Nanobody variants against an Enterobacteriaceae DNA-binding protein

The surface this nanobody covers is part helix and part strand, with hydrophobic side chains lying among charged ones. It belongs to the target, a DNA-binding protein from Enterobacteriaceae. All structures and binding effects here are computed, and none has been tested at the bench.

Target sequence: MALNQAEEEILERKTARWVYEQGRGVTAKEVAKRFRLHIHMARLVIHRIMRRTDGIRCELLGTYEKTRGGSRLVKYFSVIYLPKEYQPKGSKTERYPDNER

Starting nanobody: DVQLVESGGGLVQPGGSLRLSCAASGFTSNSYQMGWFRQAPGKEREFIGSINVRSGKTFYAVSEKGRFTISRDNSKNTLYLQMNSLRPEDTAVYYCAAADLFNDSGYHDYWGQGTLVTVSS

Structure prediction before any mutation:
């Protein structure tokens, strides 16, 4: 299943906004769950946001978490600054204009 | 191509200190995370800690009790491991590793050859 360019842009912007609003790093699994995506699509969306040149500032950081067979690298994605053009228009609560309310 | 070369290992008495270095070359961007691991004979390779190249943030294994400090020279691609209050159970081969965080692998992509640290009287 493929998204067209407009659908990809909408998903990227919604994802960046949601991550920004969390105020912390999130995993690709959390993104996948939030937007009902396969994990590979969530990772793709994260990497696409990281590659944007439109003023968003974000980080991808790795931490090692102990597992039964050793250590596993877990990546946390954060959005530190979100340009005004990513924010919803005309909303008093601009962080959640299309929240499932 | 990324290359990592560890140095600074050797024989040290219990209670002593040692600083390991890892010279890195071939990074194509700042998307890497570098780390230190060790492996004692007959044991699994163990994570010690890591540093994010872009942000400078450090992370340590939960089991690490503050005897080891990771740092990176901001003017060089050199990672350091300062080890204090060394004990015989710290005897191991110490490895420098690096991972490109834009790679979807759950493991470090590049490893050094290791440097031996022996803690013994």
């Amino acid at each position: 299943m493929a998204l067209n360019q407009a659908e990809e842009e909408i998903l990227e912007r919604k994802t960046a906004r949601w991550v920004y609003e969390q105020g912390r790093g999130v995993t690709a699994k959390e993104v996948a769950k939030r937007f009902r995506l396969h994990i590979h699509m969530a990772r793709l969306v994260i990497h696409r946001i990281m590659r944007r040149t439109d003023g968003i500032r974000c980080e991808l950081l790795g931490t090692y978490e102990k597992t039964r067979g050793g250590s596993r690298l877990v990546k946390y994605f954060s959005v530190i600054y979100l340009p005004k053009e990513y924010q919803p228009k005309g909303s008093k609560t601009e962080r959640y204009p299309d929240n499932e309310r | 191509d990324v290359q990592l070369v560890e140095s600074g290992g050797g024989l040290v008495q219990p209670g002593g200190s040692l600083r390991l270095s890892c010279a890195a070359s071939g990074f194509t961007s700042n998307s890497y995370q570098m780390g230190w691991f060790r492996q004692a004979p007959g044991k699994e390779r163990e994570f010690i800690g890591s540093i994010n190249v872009r942000s400078g943030k450090t992370f340590y294994a939960v089991s690490e009790k503050g005897r080891f400090t990771i740092s990176r020279d901001n003017s060089k691609n050199t990672l350091y491991l300062q080890m204090n209050s060394l004990r015989p159970e710290d005897t191991a081969v110490y490895y420098c590793a690096a991972a490109d965080l834009f790679n979807d692998s759950g493991y470090h992509d590049y490893w050094g050859q290791g440097t031996l640290v022996t803690v013994s009287s």

Numbering runs sequentially along each chain and follows no antibody scheme. Mutations are always in the nanobody, and each variant is compared with its parent, the best design so far.

1. Q33M+R54A replaces a polar CDR1 residue with methionine and removes a CDR2 charge. The starting design has no reliable pose, so we cannot say what either touches. The variant is predicted to be a worse binder than the parent. It cannot be placed reliably either, which leaves the cause open.

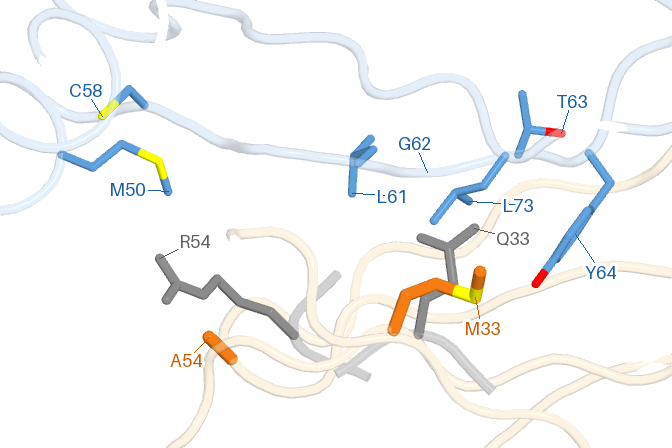
Q33M+R54A near target M50, L61 and G62, with old side chains gray, new ones orange and target residues blue. Each close-up shows one of several predicted models, with close polar atoms joined by dashes; the discussion ignores those that don't recur across predictions.

2. Q33E+S55T puts an acid in CDR1 and a branched side chain in CDR2, again with the original contacts unknown. Modeled binding drops. With no trustworthy pose, neither mutation can be singled out, and the starting design remains the parent.

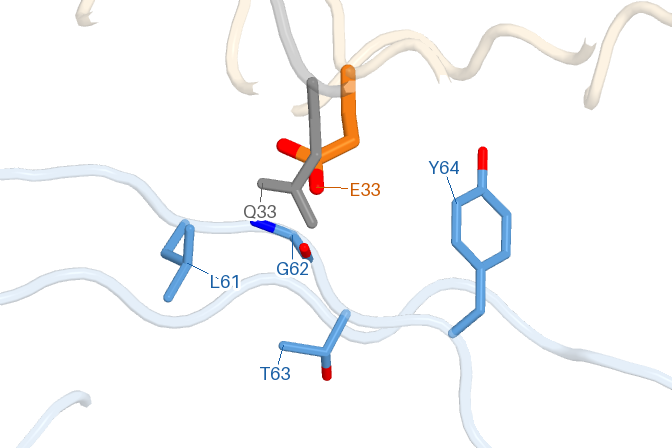
Q33E beside target L61, G62, T63 and Y64.

3. N103G+G106D alters two CDR3 residues whose partners are likewise undefined. The computed outcome is positive for binding, and both mutations are carried forward. A pose now emerges: the G103 backbone hydrogen-bonds to target K75, while D106 lies against target R72 and pairs backbone to backbone with target L73. Moving the glycine may let the loop fit along the strand, though the credit belongs to the pair.

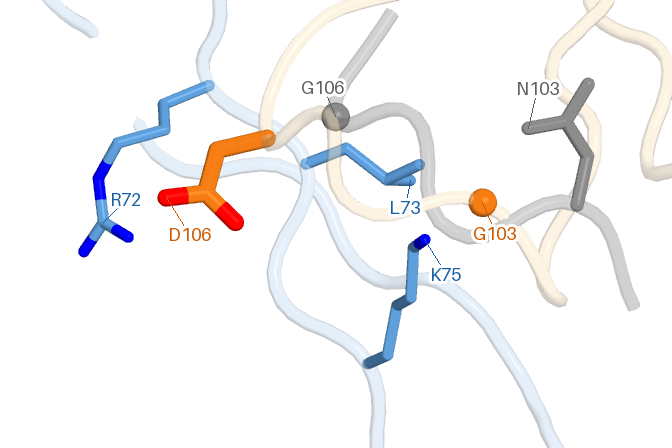
N103G+G106D with target R72, L73 and K75.

4. K57R+F102L changes a CDR2 lysine that forms a salt bridge with target E59, and a CDR3 ring resting on target H47, M50 and L60. The predicted verdict is essentially unchanged binding, so the parent stays. R57 keeps the salt bridge, as one expects of another long cation, while L102 reaches only H47. The contacts do not explain why the lost packing has so little net cost.

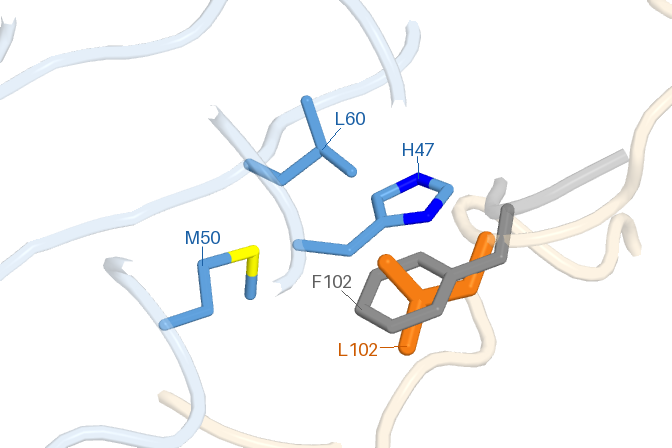
F102L with target H47, M50 and L60.

5. S55H+H108V replaces a CDR2 serine that grazes target E59 and L61, and a CDR3 histidine that packs against and hydrogen-bonds to target Y64. The modeled complex is less stable, and its pose becomes uncertain. Valine may be too short to reach Y64, or histidine too bulky at position 55.

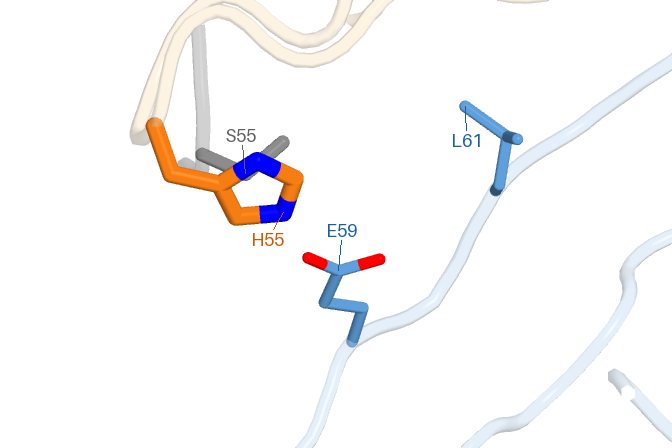
S55H beside target E59 and L61.

6. S31N changes a CDR1 residue with no consistent target contact. This variant is a better predicted binder and becomes the parent. N31 just brushes target M50, while nanobody L101 loses its packing against target L61. A small adjustment of the loops is possible, but these contacts hardly account for the gain.

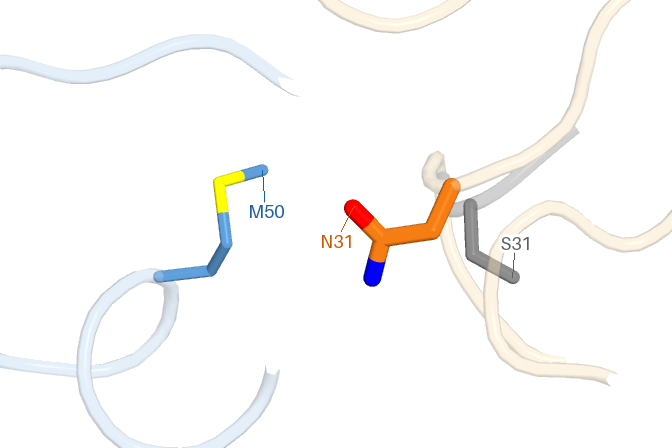
S31N and target M50.

7. F102Y adds a hydroxyl to the CDR3 ring, which in this parent sits against target H47, M50, R51 and L60. Predicted binding drops sharply. Tyrosine keeps only H47 and L60, and nanobody R54 also comes off target M50. Since leucine sheds contacts in variant 4 without a net penalty, the likelier trouble is fitting a polar hydroxyl into this largely nonpolar spot.

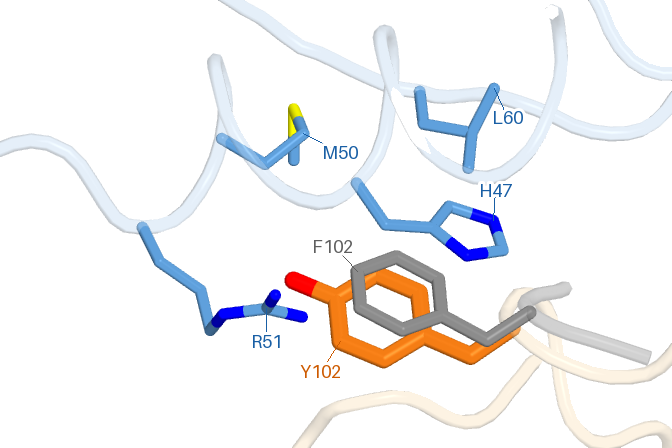
F102Y among target H47, M50, R51 and L60.

8. Q33R replaces the CDR1 glutamine that lies on target G62 and hydrogen-bonds to its backbone. The computed effect on binding is strongly negative, and no dependable pose remains. A glycine allows close approach to the target's main chain, and a longer, charged side chain probably does not fit that spacing.

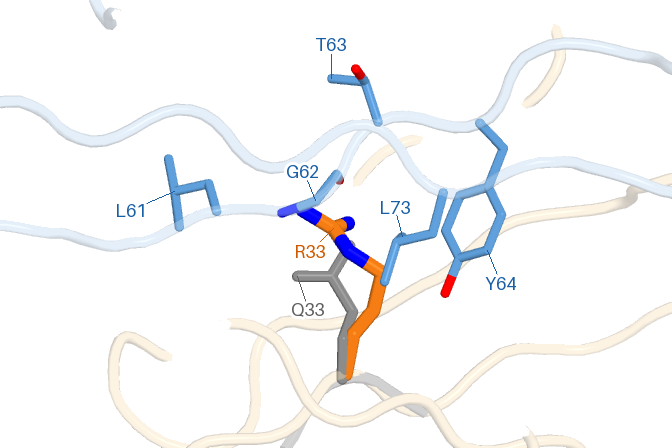
Q33R laid onto the parent's pose, near target L61, G62 and T63.

9. L101D puts an acid in place of the CDR3 leucine that packs against target L60 and K75 and hydrogen-bonds to K75 through its backbone. The verdict is greatly reduced predicted binding, with no clear placement. Although a nearby lysine might seem to invite aspartate, the site probably needs nonpolar cover for L60 and the lysine's hydrocarbon stem.

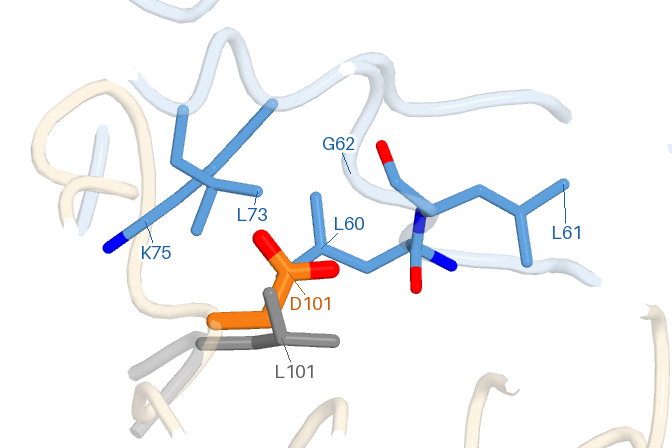
L101D laid onto the parent's pose, near target L60 and K75.

10. F102Q exchanges the ring lying on target H47, M50, R51 and L60 for a flexible amide. The complex is predicted to be far less stable. Its geometry is too uncertain to assign contacts, but together with tyrosine, the result suggests that this patch between helix and strand disfavors polar groups.

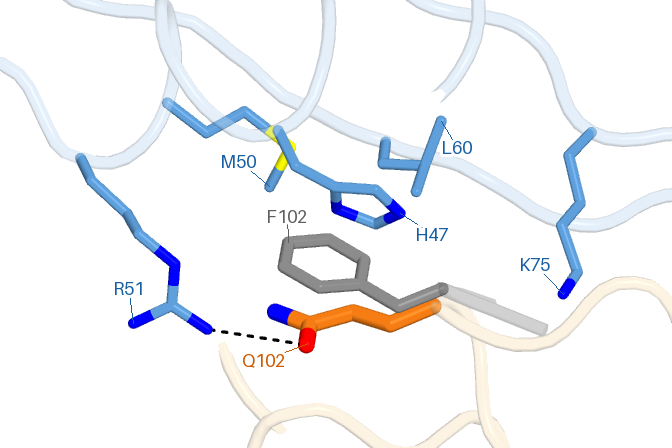
F102Q with target H47, M50, R51 and L60.

11. Y107S+H108F changes neighbors in CDR3: the tyrosine leans on target S71 and R72, and the histidine touches and hydrogen-bonds to target Y64. The variant is a far better binder in the model and becomes the parent. F108 packs against target Y64 and L73, S107 only skims L73, and nanobody D106 gains a salt bridge with R72. Phenylalanine plausibly suits this hydrophobic surface better, and removing the tyrosine may free R72 to meet the aspartate. Neither mutation is tested alone.

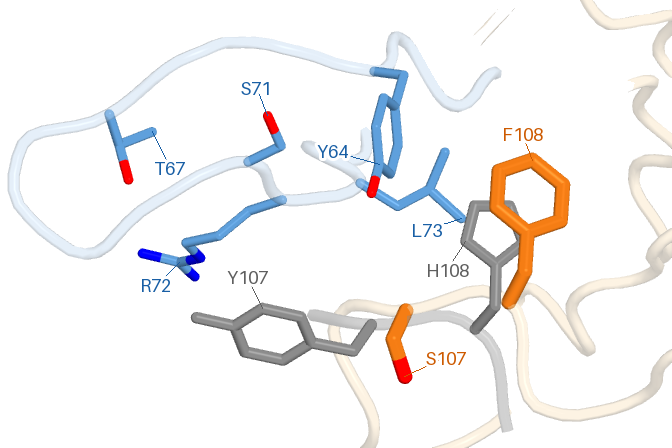
Y107S+H108F with target Y64, S71, R72 and L73.

12. S50R+F102L enlarges a CDR2 serine in light contact with target G62 and trims the side chain covering target H47, M50, R51 and L60. Expected binding falls steeply. R50 hydrogen-bonds to the G62 backbone, but L102 retains only H47, and nanobody F59 loses contact with target L61. Because F102L is tolerated in variant 4, crowding by arginine is a reasonable suspect, although the parent and the accompanying mutation both differ there.

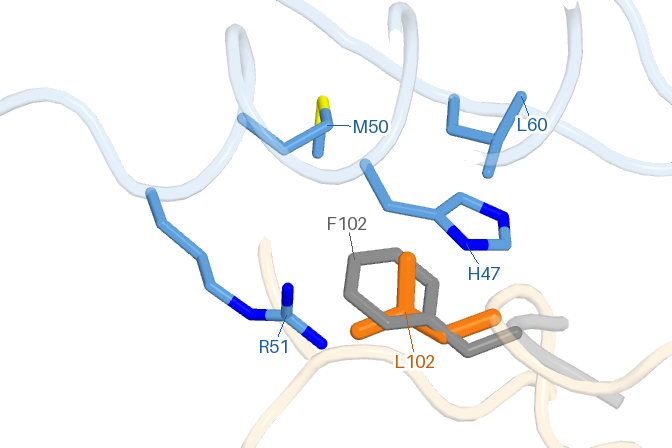
F102L with target H47, M50, R51 and L60.

13. F59M+G103P replaces a CDR2 ring lying across target L61 and T63, and the CDR3 glycine whose backbone bonds to target K75. The computed outcome is strongly negative for binding, and the pose is unresolved. Methionine lacks the ring's flat face and proline restricts the backbone, so either could be responsible.

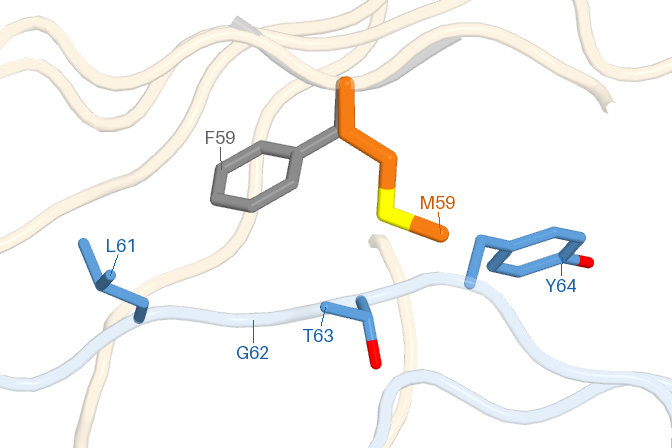
F59M laid onto the parent's pose, near target L61 and T63.

14. K57M+L101Y changes the lysine paired with target E59 and the leucine seated on target L60 and K75. The prediction is much reduced binding, without a credible pose. Methionine cannot form the salt bridge, and tyrosine may be too large for the leucine's place, but their effects cannot be separated.

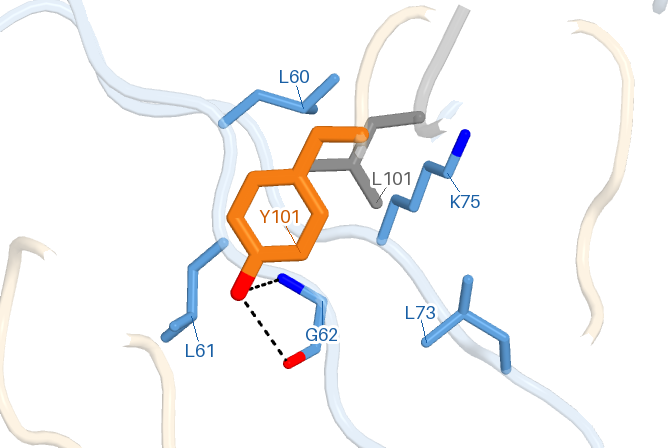
L101Y near target L60, L61 and K75.

15. S55V+D100G alters two residues with only glancing contacts, the CDR2 serine with target E59 and L61, and the CDR3 aspartate with target K75. The modeled complex is much less stable and has no well-defined arrangement. Such slight contacts do not explain so large a loss. D100 may help shape CDR3 or complement the nearby positive charge, or position 55 may need to stay small.

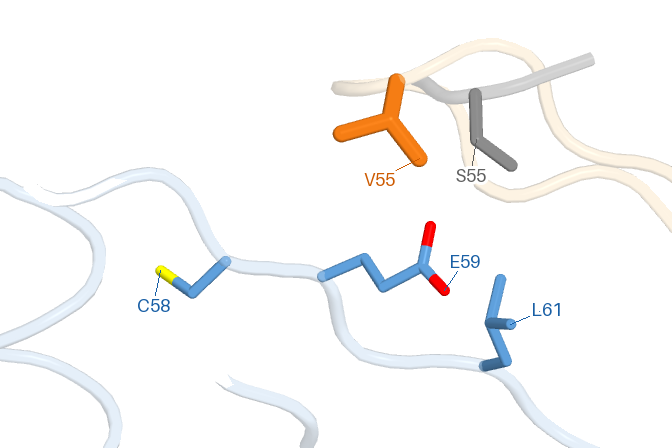
S55V beside target C58, E59 and L61.

16. Q33N shortens by one methylene the glutamine that rests on target G62 and bonds to its backbone. The variant is predicted to bind far worse than the parent. N33 keeps both the packing and the hydrogen bond, so the contacts offer no explanation. Perhaps the shorter amide reaches the strand only at some cost to the surrounding fit.

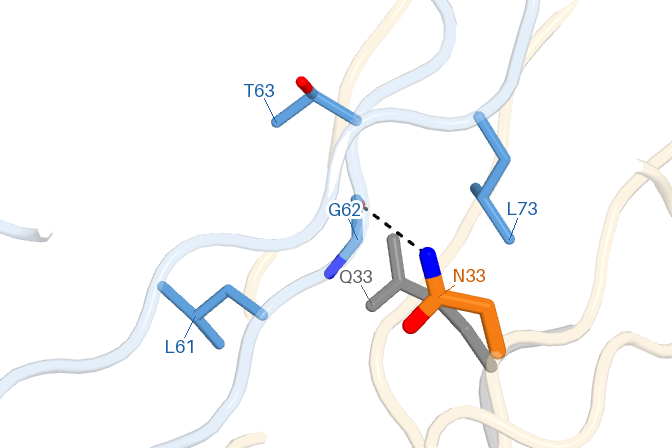
Q33N with target L61, G62, T63 and L73.

The best design is variant 11, which carries S31N+N103G+G106D+Y107S+H108F. It is predicted to bind far better than the start, with a confidently modeled interface.

Final sequence: DVQLVESGGGLVQPGGSLRLSCAASGFTSNNYQMGWFRQAPGKEREFIGSINVRSGKTFYAVSEKGRFTISRDNSKNTLYLQMNSLRPEDTAVYYCAAADLFGDSDSFDYWGQGTLVTVSS

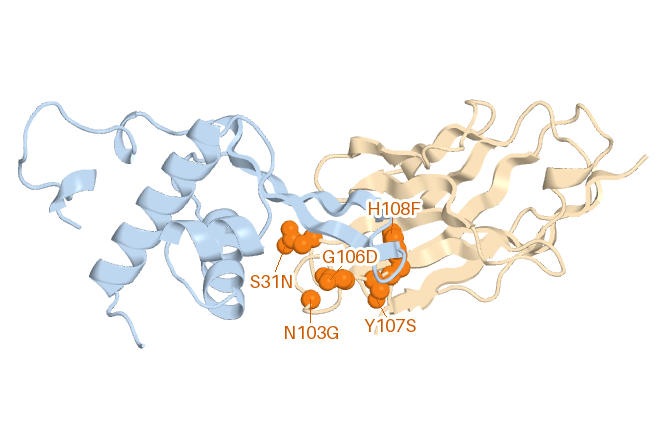
The final complex, with the target pale blue, the nanobody pale orange and side chains that differ from the start as orange spheres.

The predictions favor a binder that hydrogen-bonds to the target's exposed strand backbone and covers the hydrophobic side chains around it. Nanobody Q33, N52 and D106 bond to the main chain of target G62, L60 and L73, respectively, and glutamine is preferred at 33 over both arginine and asparagine. The backbones of nanobody L101, G103 and S105 gather around target K75, probably helped by glycine's flexibility.

For packing, the models favor leucine at 101 against target L60 and K75, and phenylalanines at 102 between the helix and target L60, at 59 over target L61 and T63, and at 108 against target Y64 and L73, with a small neighbor at 107. Framework F37 and F47 also cover Y64, and nanobody R54 rests on target M50. A cation at 57 and an acid at 106 complement target E59 and R72. The preferences at 57, 59, 103 and 106 to 108 rest on paired mutations and are less certain.

The predictions argue against an acid at 101, polar groups at 102 and a change of length at 33. More tentatively, they disfavor added bulk at 50 or 55, glycine at 100 and proline at 103.